Side-chain changes in a minibinder against an archaeal adenylate kinase

The starting design is a 70-residue minibinder that presents a helix and a four-stranded sheet to adenylate kinase from a Candidatus Woesearchaeota archaeon. Every structure described here is computed, and every effect on binding is a prediction rather than a measurement.

Target sequence: MKKVISILGPPGAGKDTQCILASKKFNLKIISPGNILRKEIKKDTSLGKKIKEKIKKGDLIPDKIVEKIINKEIDESRKNVILSGTPRDLRQARKFKIDLLIFLKCSKNEIVARLLKRSKTQHRSDDTKKIIAHRWEIYKELTEPVVDYYKKKYKLKAVNGNLSIKQVSKQITPIIKRMLENNNI

Starting design: MDLEEVREQALRIAKKFEEKYKIRLKSIIAVEFEDSVQFFLRFEDENGDTYYLFLTFEDDFLDSYHMYKE

Backbone model:
Amino acid sequence: MKKVISILGPPGAGKDTQCILASKKFNLKIISPGNILRKEIKKDTSLGKKIKEKIKKGDLIPDKIVEKIINKEIDESRKNVILSGTPRDLRQARKFKIDLLIFLKCSKNEIVARLLKRSKTQHRSDDTKKIIAHRWEIYKELTEPVVDYYKKKYKLKAVNGNLSIKQVSKQITPIIKRMLENNNI
Amino acid sequence: MDLEEVREQALRIAKKFEEKYKIRLKSIIAVEFEDSVQFFLRFEDENGDTYYLFLTFEDDFLDSYHMYKE
């Protein structure tokens, strides 16, 4: 049976990088909201035209549309799947059958330092710090409940996300390997 | 990522929020990260109450938003 993995963590944790590394090592299909939206628009279907029209008007794309397309991409995949940027909150987590959540556990101080180092802005340093603090608060409000949800379902594996990209990948690799090997039993 | 295109999307979204909530945009701050652009928008209503809208863009699309009242 096809497996669906997600990597979550606070902003700046390196989720996308770890998804790419895991995808290469285990031949996983990466599914992200941006990639599926771009693909749907390019197909120029009725749905793709609706999405393009909403963007041009400044309308928000309903979560249900994005979730439907993601589930279709999961269902159509012949490969095991790794989700990038999904789920973002508890409501969305209930819409997907995710077999394993890998949580990149990071300290606030480490995340603030990473985001400050990586940011580019024409604005004052104080404004950048306020935006970073807000990103952390959104993460705590929306994403931490998702982690708790999968922990209670015994589908959570946490790793030390404060480490380097390679060291984090070394923690993730055996977790995914074990999961995929158990599926073959 | 095309910052000018993403900024134009953010402004169109802001206009929709102005109409829906009867608020007026007062400032917009953009911060570029390697894999995303964050917009921090401040609005005021006719009573002088402040509202904030945070928009996160990834891969040239709105990934998420969060609005709250001060």
């Amino acid at each position: 049976m096809k497996k669906v993995i997600s990597i979550l963590g606070p902003p700046g944790a390196g989720k996308d990088t770890q998804c790419i590394l895991a995808s290469k090592k285990f031949n996983l299909k990466i599914i992200s909201p941006g990639n599926i939206l771009r693909k749907e628009i390019k197909k120029d279907t009725s749905l793709g035209k609706k999405i393009k029209e909403k963007i041009k008007k400044g309308d928000l794309i309903p979560d249900k549309i994005v979730e439907k397309i993601i589930n279709k991409e999961i269902d159509e995949s012949r490969k095991n799947v790794i989700l990038s940027g999904t789920p973002r909150d508890l409501r969305q987590a209930r819409k997907f059958k995710i077999d394993l959540l890998i949580f990149l556990k990071c300290s606030k101080n480490e995340i603030v330092a990473r985001l400050l180092k990586r940011s580019k802005t024409q604005h004052r340093s104080d404004d950048t710090k306020k935006i970073i603090a807000h990103r952390w608060e959104i993460y705590k409000e929306l994403t931490e409940p998702v982690v708790d949800y999968y922990k209670k379902k015994y589908k959570l594996k946490a790793v030390n996300g404060n480490l380097s990209i390679k060291q984090v990948s070394k923690q993730i690799t055996p977790i995914i390997k074990r999961m995929l090997e158990n599926n073959n039993i | 990522m095309d910052l000018e295109e993403v900024r134009e999307q953010a402004l169109r979204i802001a206009k929709k929020f102005e109409e829906k909530y009867k608020i007026r945009l007062k400032s917009i701050i953009a911060v570029e990260f390697e894999d995303s652009v964050q917009f921090f928008l401040r609005f005021e209503d006719e009573n002088g109450d402040t509202y904030y809208l945070f928009l996160t863009f990834e891969d040239d699309f709105l990934d998420s938003y969060h609005m709250y009242k001060e």

The binder's helix lies along the target's stretch from I55 to L60, where binder K16 forms a salt bridge with target D59. The first strand runs beside target K120 to H123, held by backbone hydrogen bonds, while other sheet residues face the target helix carrying I131, H134, R135 and I138. On the fourth strand, F61 rests among the target's G34, L37, R38, I41 and I55. Each candidate is made from the current lead, initially this design, and compared with it. All changes are to the binder.

It is the K16Y/F61L variant that is assessed first, and its predicted binding is weaker than that of the starting design. Y16 reaches target L60 but gives up the salt bridge to target D59, and L61 keeps only the target's R38 from the patch that phenylalanine covered. Either loss could account for the result.

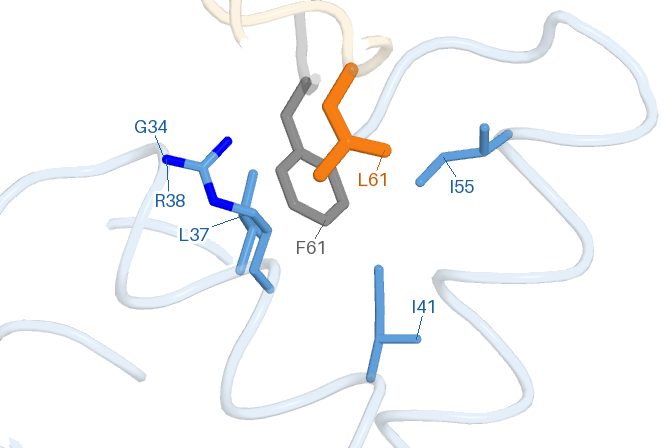
F61L is shown with target G34, L37, R38, I41 and I55, the old side chain in gray, the new one in orange and the target's residues in blue. In every panel, a dashed line is a polar contact in that particular model; the text goes by what most predictions agree on, which may be fewer bonds.

If F61I/L62S/S64W is made, the binder is expected to bind better. The pose shifts, with I61 touching target L37, R38 and I55, and S62 remaining marginal, as leucine was. Where S64 only grazed target R88, W64 lies against the target's R88, R135 and I138. A broad indole suits arginine side chains and aliphatic carbon alike, although its contribution is not isolated. This candidate becomes the current lead.

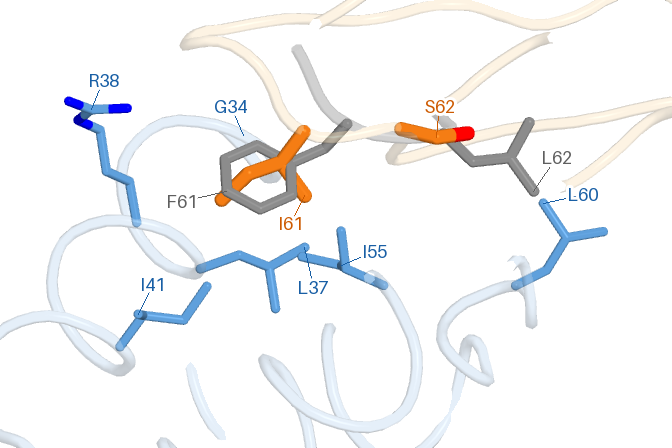
F61I and L62S are shown with target G34, L37, R38, I41, I55 and L60.

A30M/F40H/D59L makes predicted binding much weaker, and no reliable complex emerges. In the lead, A30 pairs its backbone with target K120, F40 meets target I131, I132 and R135, and the loop residue D59 leans on target R38. A more polar ring beside the isoleucines or a lost negative charge near arginine could be costly, but the cause remains open.

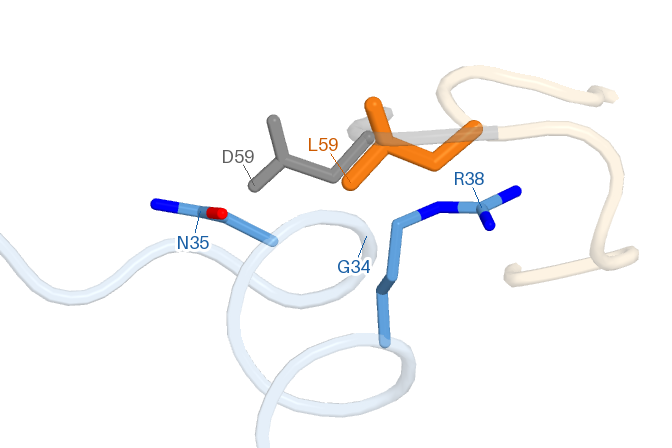
D59L is shown with target G34, N35 and R38.

In the model, R12I/F40L/Y65E renders the binder much less sticky toward the target. Isoleucine cannot reproduce the hydrogen bond from R12 to the backbone of target K56. The pose shifts, and L40 meets target K130 and H134 in place of I131, I132 and R135. On the fourth strand, E65 retains tyrosine's contact with target L60 and adds a backbone hydrogen bond to target R88. The three effects cannot be separated here.

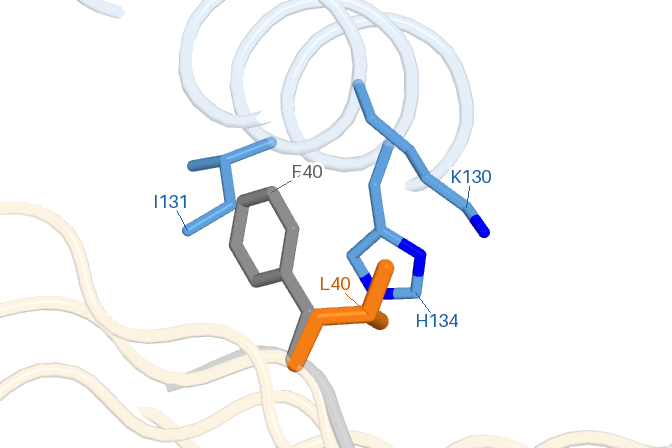
F40L is shown with target K130, I131 and H134, the earlier binder laid onto the new pose.

Q9F/E32D/E58N renders the binder far less potent in predicted binding. F9, in the helix, adds target G58 to its contact with target I55, and N58 trades contact with target G34 for a backbone hydrogen bond to target R38. The shorter D32, however, only brushes the target's R118 and K120, losing the backbone bonds that E32 made to R118. A loosened strand edge is one plausible explanation.

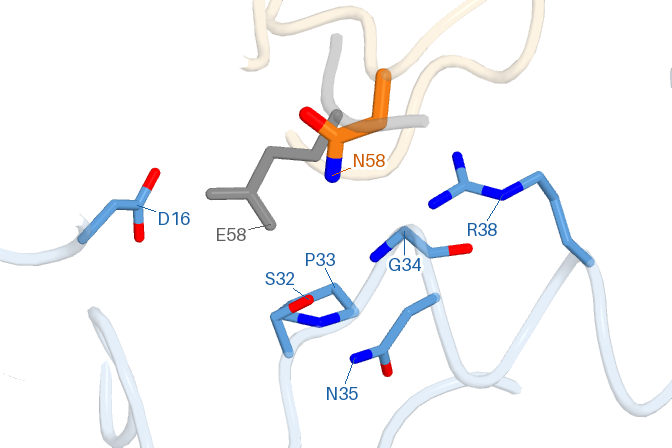
E58N is shown with target D16, G34, N35 and R38.

The F33Q/W64N variant is assessed next, and its computed binding is far weaker than that of the current lead, with no dependable pose. F33 had rested against target G12, L115 and R118, and W64 against target R88, R135 and I138. Replacing both rings with smaller polar amides probably strips too much nonpolar surface from the interface.

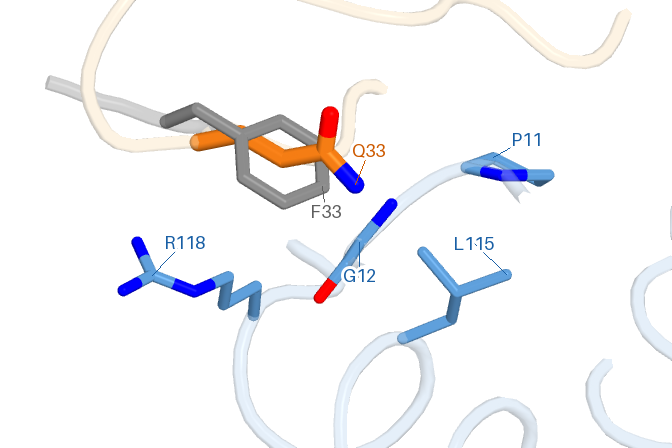
F33Q is shown with target P11, G12, L115 and R118, the variant laid onto the earlier design's pose.

With I13T, the binder is predicted to bind worse. I13, on the helix, lies against target G58 and L60. Threonine keeps the L60 contact and hydrogen-bonds to the G58 backbone, while binder Q9 loses touch with target I55. This single change suggests that nonpolar bulk is worth more here than an added hydrogen bond, which must compete with water.

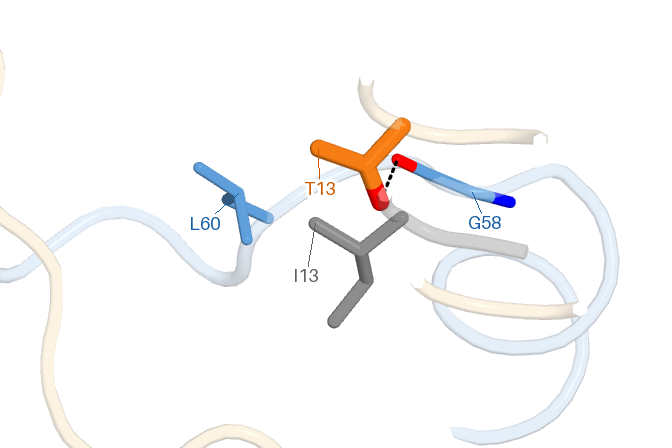
I13T is shown with target G58 and L60.

I61W/Y68E makes binding much weaker in the prediction, which yields no trustworthy placement. I61 had fitted against target L37, R38 and I55, and Y68 against target H134. Tryptophan may be too bulky for the first site, or glutamate a poor substitute for a ring at the second.

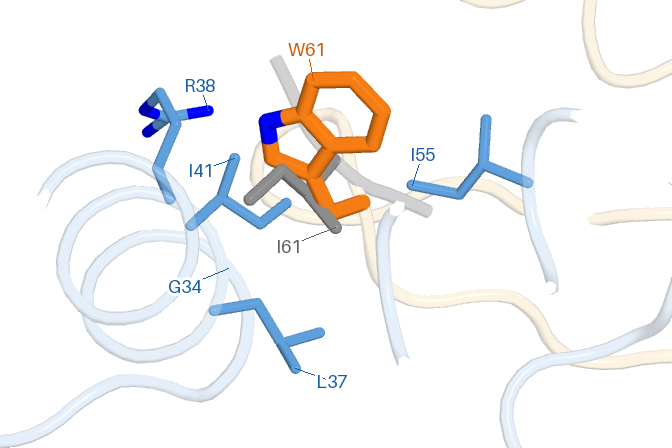
I61W is shown with target G34, L37, R38, I41 and I55.

I29Q/A30E/E70Q leaves the modelled binder less sticky toward the target. Q29 exchanges isoleucine's packing against target T128 for hydrogen bonds to target T121 and T128, and E30 preserves the backbone pairing with target K120. At the binder's C-terminus, Q70 bonds to target H134 but forfeits the salt bridge with target K130. The new polar contacts apparently do not repay what is lost.

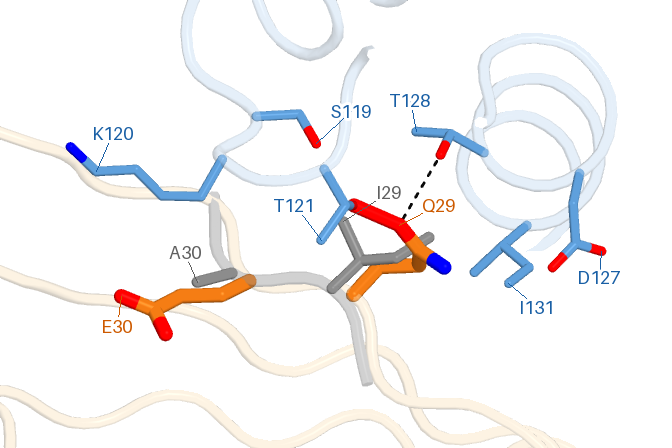
I29Q and A30E are shown with target K120, T121, D127, T128 and I131.

F40L/Y65H renders the binder more potent in predicted binding. The pose shifts, taking L40 from target I131, I132 and R135 to K130 and H134, and bringing binder I29 against target D127 and K130. H65 keeps the contact with target L60 and gains a backbone hydrogen bond to target R88. Much the same rearrangement accompanied R12I/F40L/Y65E, so that earlier loss more likely came from R12I or the glutamate than from leucine alone. Both changes are carried into the current lead.

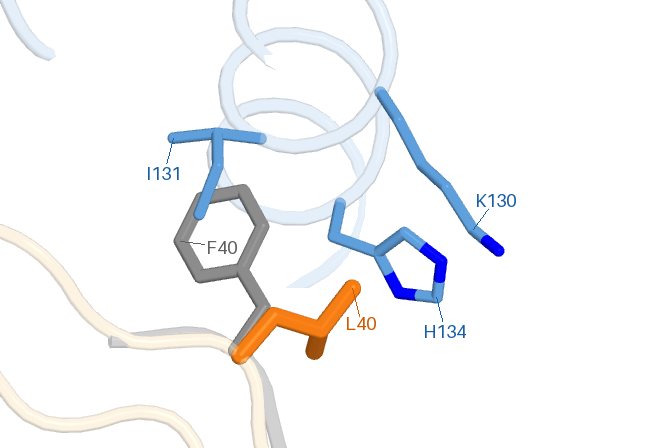
F40L is shown with target K130, I131 and H134, the preceding binder superposed on the new pose.

For the M67R variant, predicted binding is far weaker than that of the current lead, and no convincing pose is found. M67, on the fourth strand, has no persistent contact with the target, so the contacts do not explain this. An effect on the binder's own fold is possible.

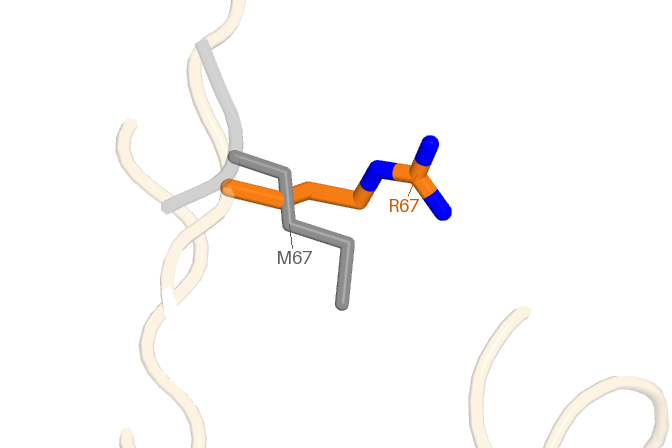
M67R is shown alone, with no target residue close enough to be drawn.

If E32S/I61K/S62N is made, the binder is expected to bind worse. S32 keeps the backbone pairing with target K120 and bonds to target H123, but cannot form glutamate's salt bridge to K120. K61 scarcely reaches target R38, which isoleucine touched, and N62 loses serine's faint contact with target L60. Binder E58 also loses its salt bridge to R38, consistent with lysine being unwelcome beside a positive residue.

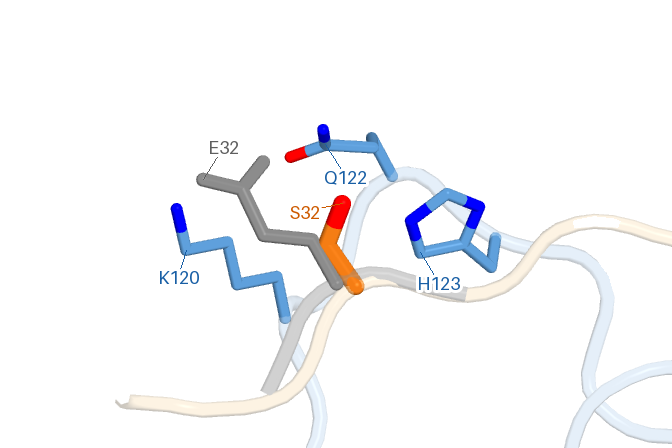
E32S is shown with target K120, Q122 and H123.

Y68W makes predicted binding weaker. Both rings lie against target H134 and I138, but only tyrosine hydrogen-bonds to H134, and the change also costs binder Y52 its contact with that histidine. The phenolic hydroxyl and smaller ring seem better matched to this site.

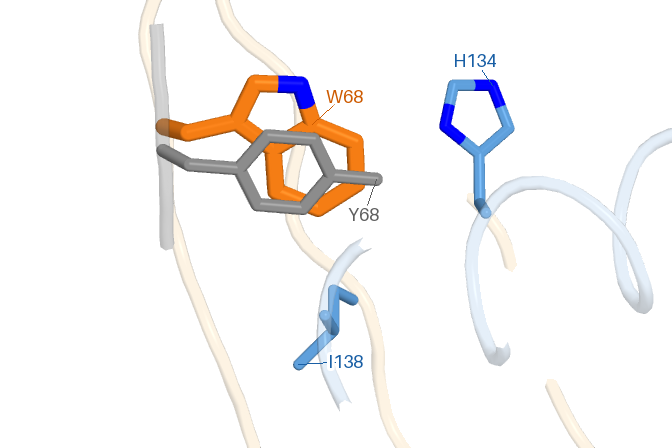
Y68W is shown with target H134 and I138.

By the computation, K16R/I29E/W64F renders the binder far less sticky. R16 preserves the salt bridge to target D59. E29 gains one with target K130, but loses isoleucine's contact with target I131 and brings a negative charge close to target D127. F64 keeps target R88 and I138 while exchanging R135 for L142. Repulsion at position 29 is a plausible contributor, though not an isolated one.

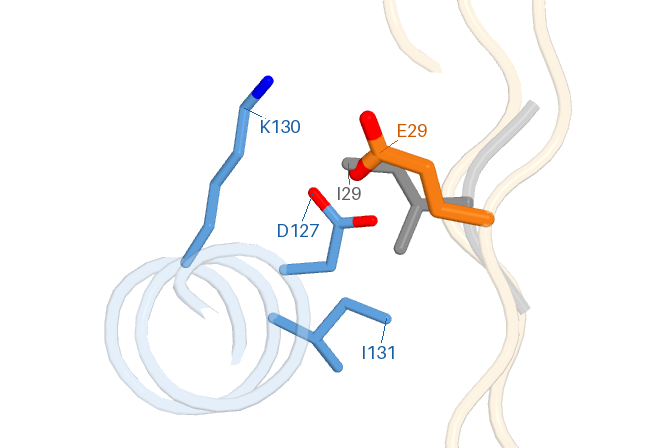
I29E is shown with target D127, K130 and I131.

V31A renders the binder more potent in modelled binding. Valine touched target H123, D127, T128 and I131, whereas alanine touches only T128 and I131. Nearby, binder F33 moves from target I131 to I132, and binder E32 loses its salt bridge to target K120. The contacts offer no clear reason for the gain, although a smaller side chain may let the first strand settle more comfortably. This candidate becomes the current lead.

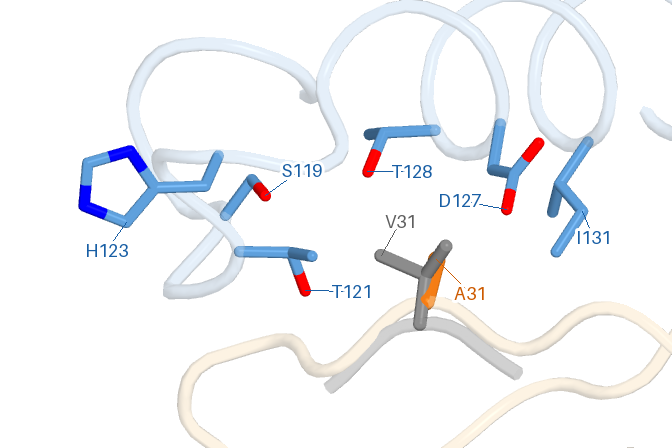
V31A is shown with target H123, D127, T128 and I131.

When the Y52W variant is assessed, its predicted binding is weaker than that of the current lead. On the third strand, W52 adds target K130 to tyrosine's contact with target H134, but binder F54 loses its own contact with H134. The larger ring may crowd its neighbor away.

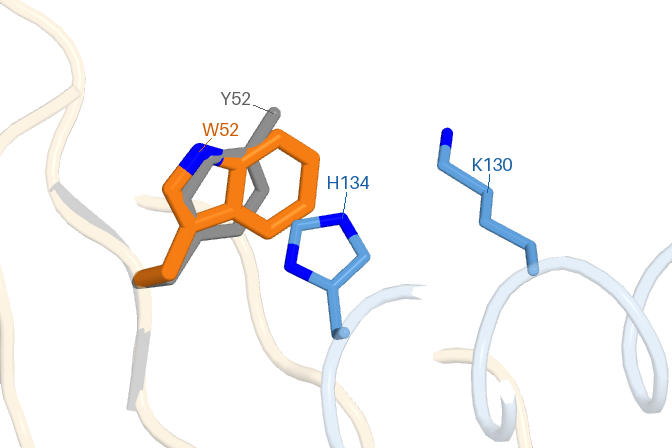
Y52W is shown with target K130 and H134.

With Q9I/R42E/E58F, the binder is expected to bind much worse. I9 is as marginal against target I55 as glutamine was, and E42 just grazes target K130, where arginine had no stable contact. F58 lies against target R38 in place of a salt bridge, and binder D59 and D63 lose their bridges to R38 too. The loss of this acidic cluster's hold is the likeliest explanation.

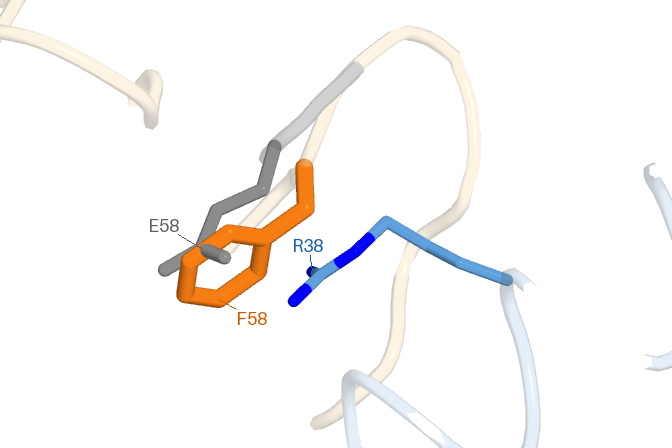
E58F is shown with target R38.

K16N/M67R makes computed binding much weaker. N16 replaces the salt bridge to target D59 with hydrogen bonds to that residue and to the backbone of target K57 and G58. The previously uninvolved position 67 now forms a salt bridge with target E141, while binder D59 and I61 lose hold of target R38. Because M67R alone was also strongly unfavorable, the loss cannot be assigned to K16N.

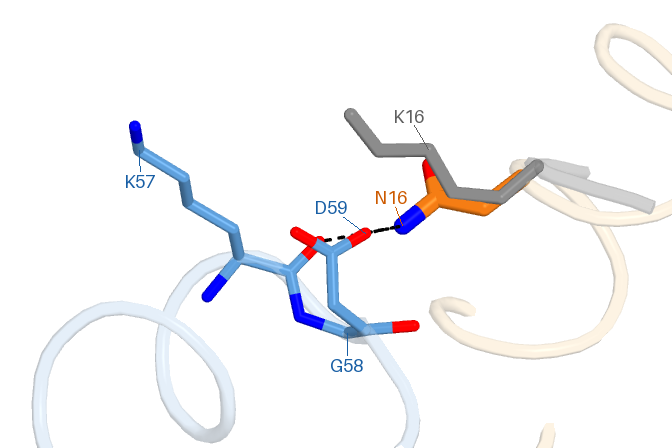
K16N is shown with target K57, G58 and D59.

The best design overall combines V31A/F40L/F61I/L62S/S64W/Y65H. It is predicted to bind far better than the starting design, and its interface is modelled with confidence.

Final design: MDLEEVREQALRIAKKFEEKYKIRLKSIIAAEFEDSVQFLLRFEDENGDTYYLFLTFEDDISDWHHMYKE

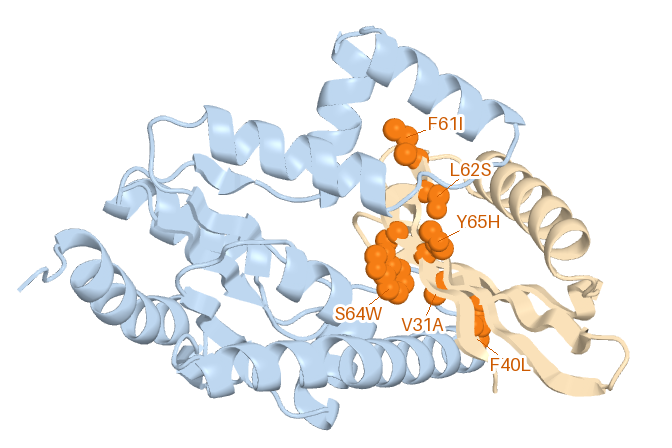
The final complex is shown with the target in pale blue, the binder in pale orange and the side chains that differ from the start as orange spheres.

The predictions favor a binder that holds several parts of this target together. On the binder's helix, they favor nonpolar I13 and F17 against target L60, and a positive residue at 16 opposite target D59. The first strand pairs through its backbone with the target's R118 to T121 segment, with nonpolar I29, a small residue at 31 and aromatic F33. Target H134 and I138 are met by L40, Y52, F54 and Y68, with W64 spanning target R88 and I138, and H65 beside target L60. Target R38 is best served by acidic E58, D59 and D63 alongside a hydrophobic residue at 61. Many of these preferences rest on combined changes or on contacts alone. Single changes argue against threonine at 13, tryptophan at 52 or 68, and arginine at 67. More tentatively, the predictions disfavor a positive charge beside target R38, a negative one beside target D127, and polar amides in place of the rings at 33 and 64.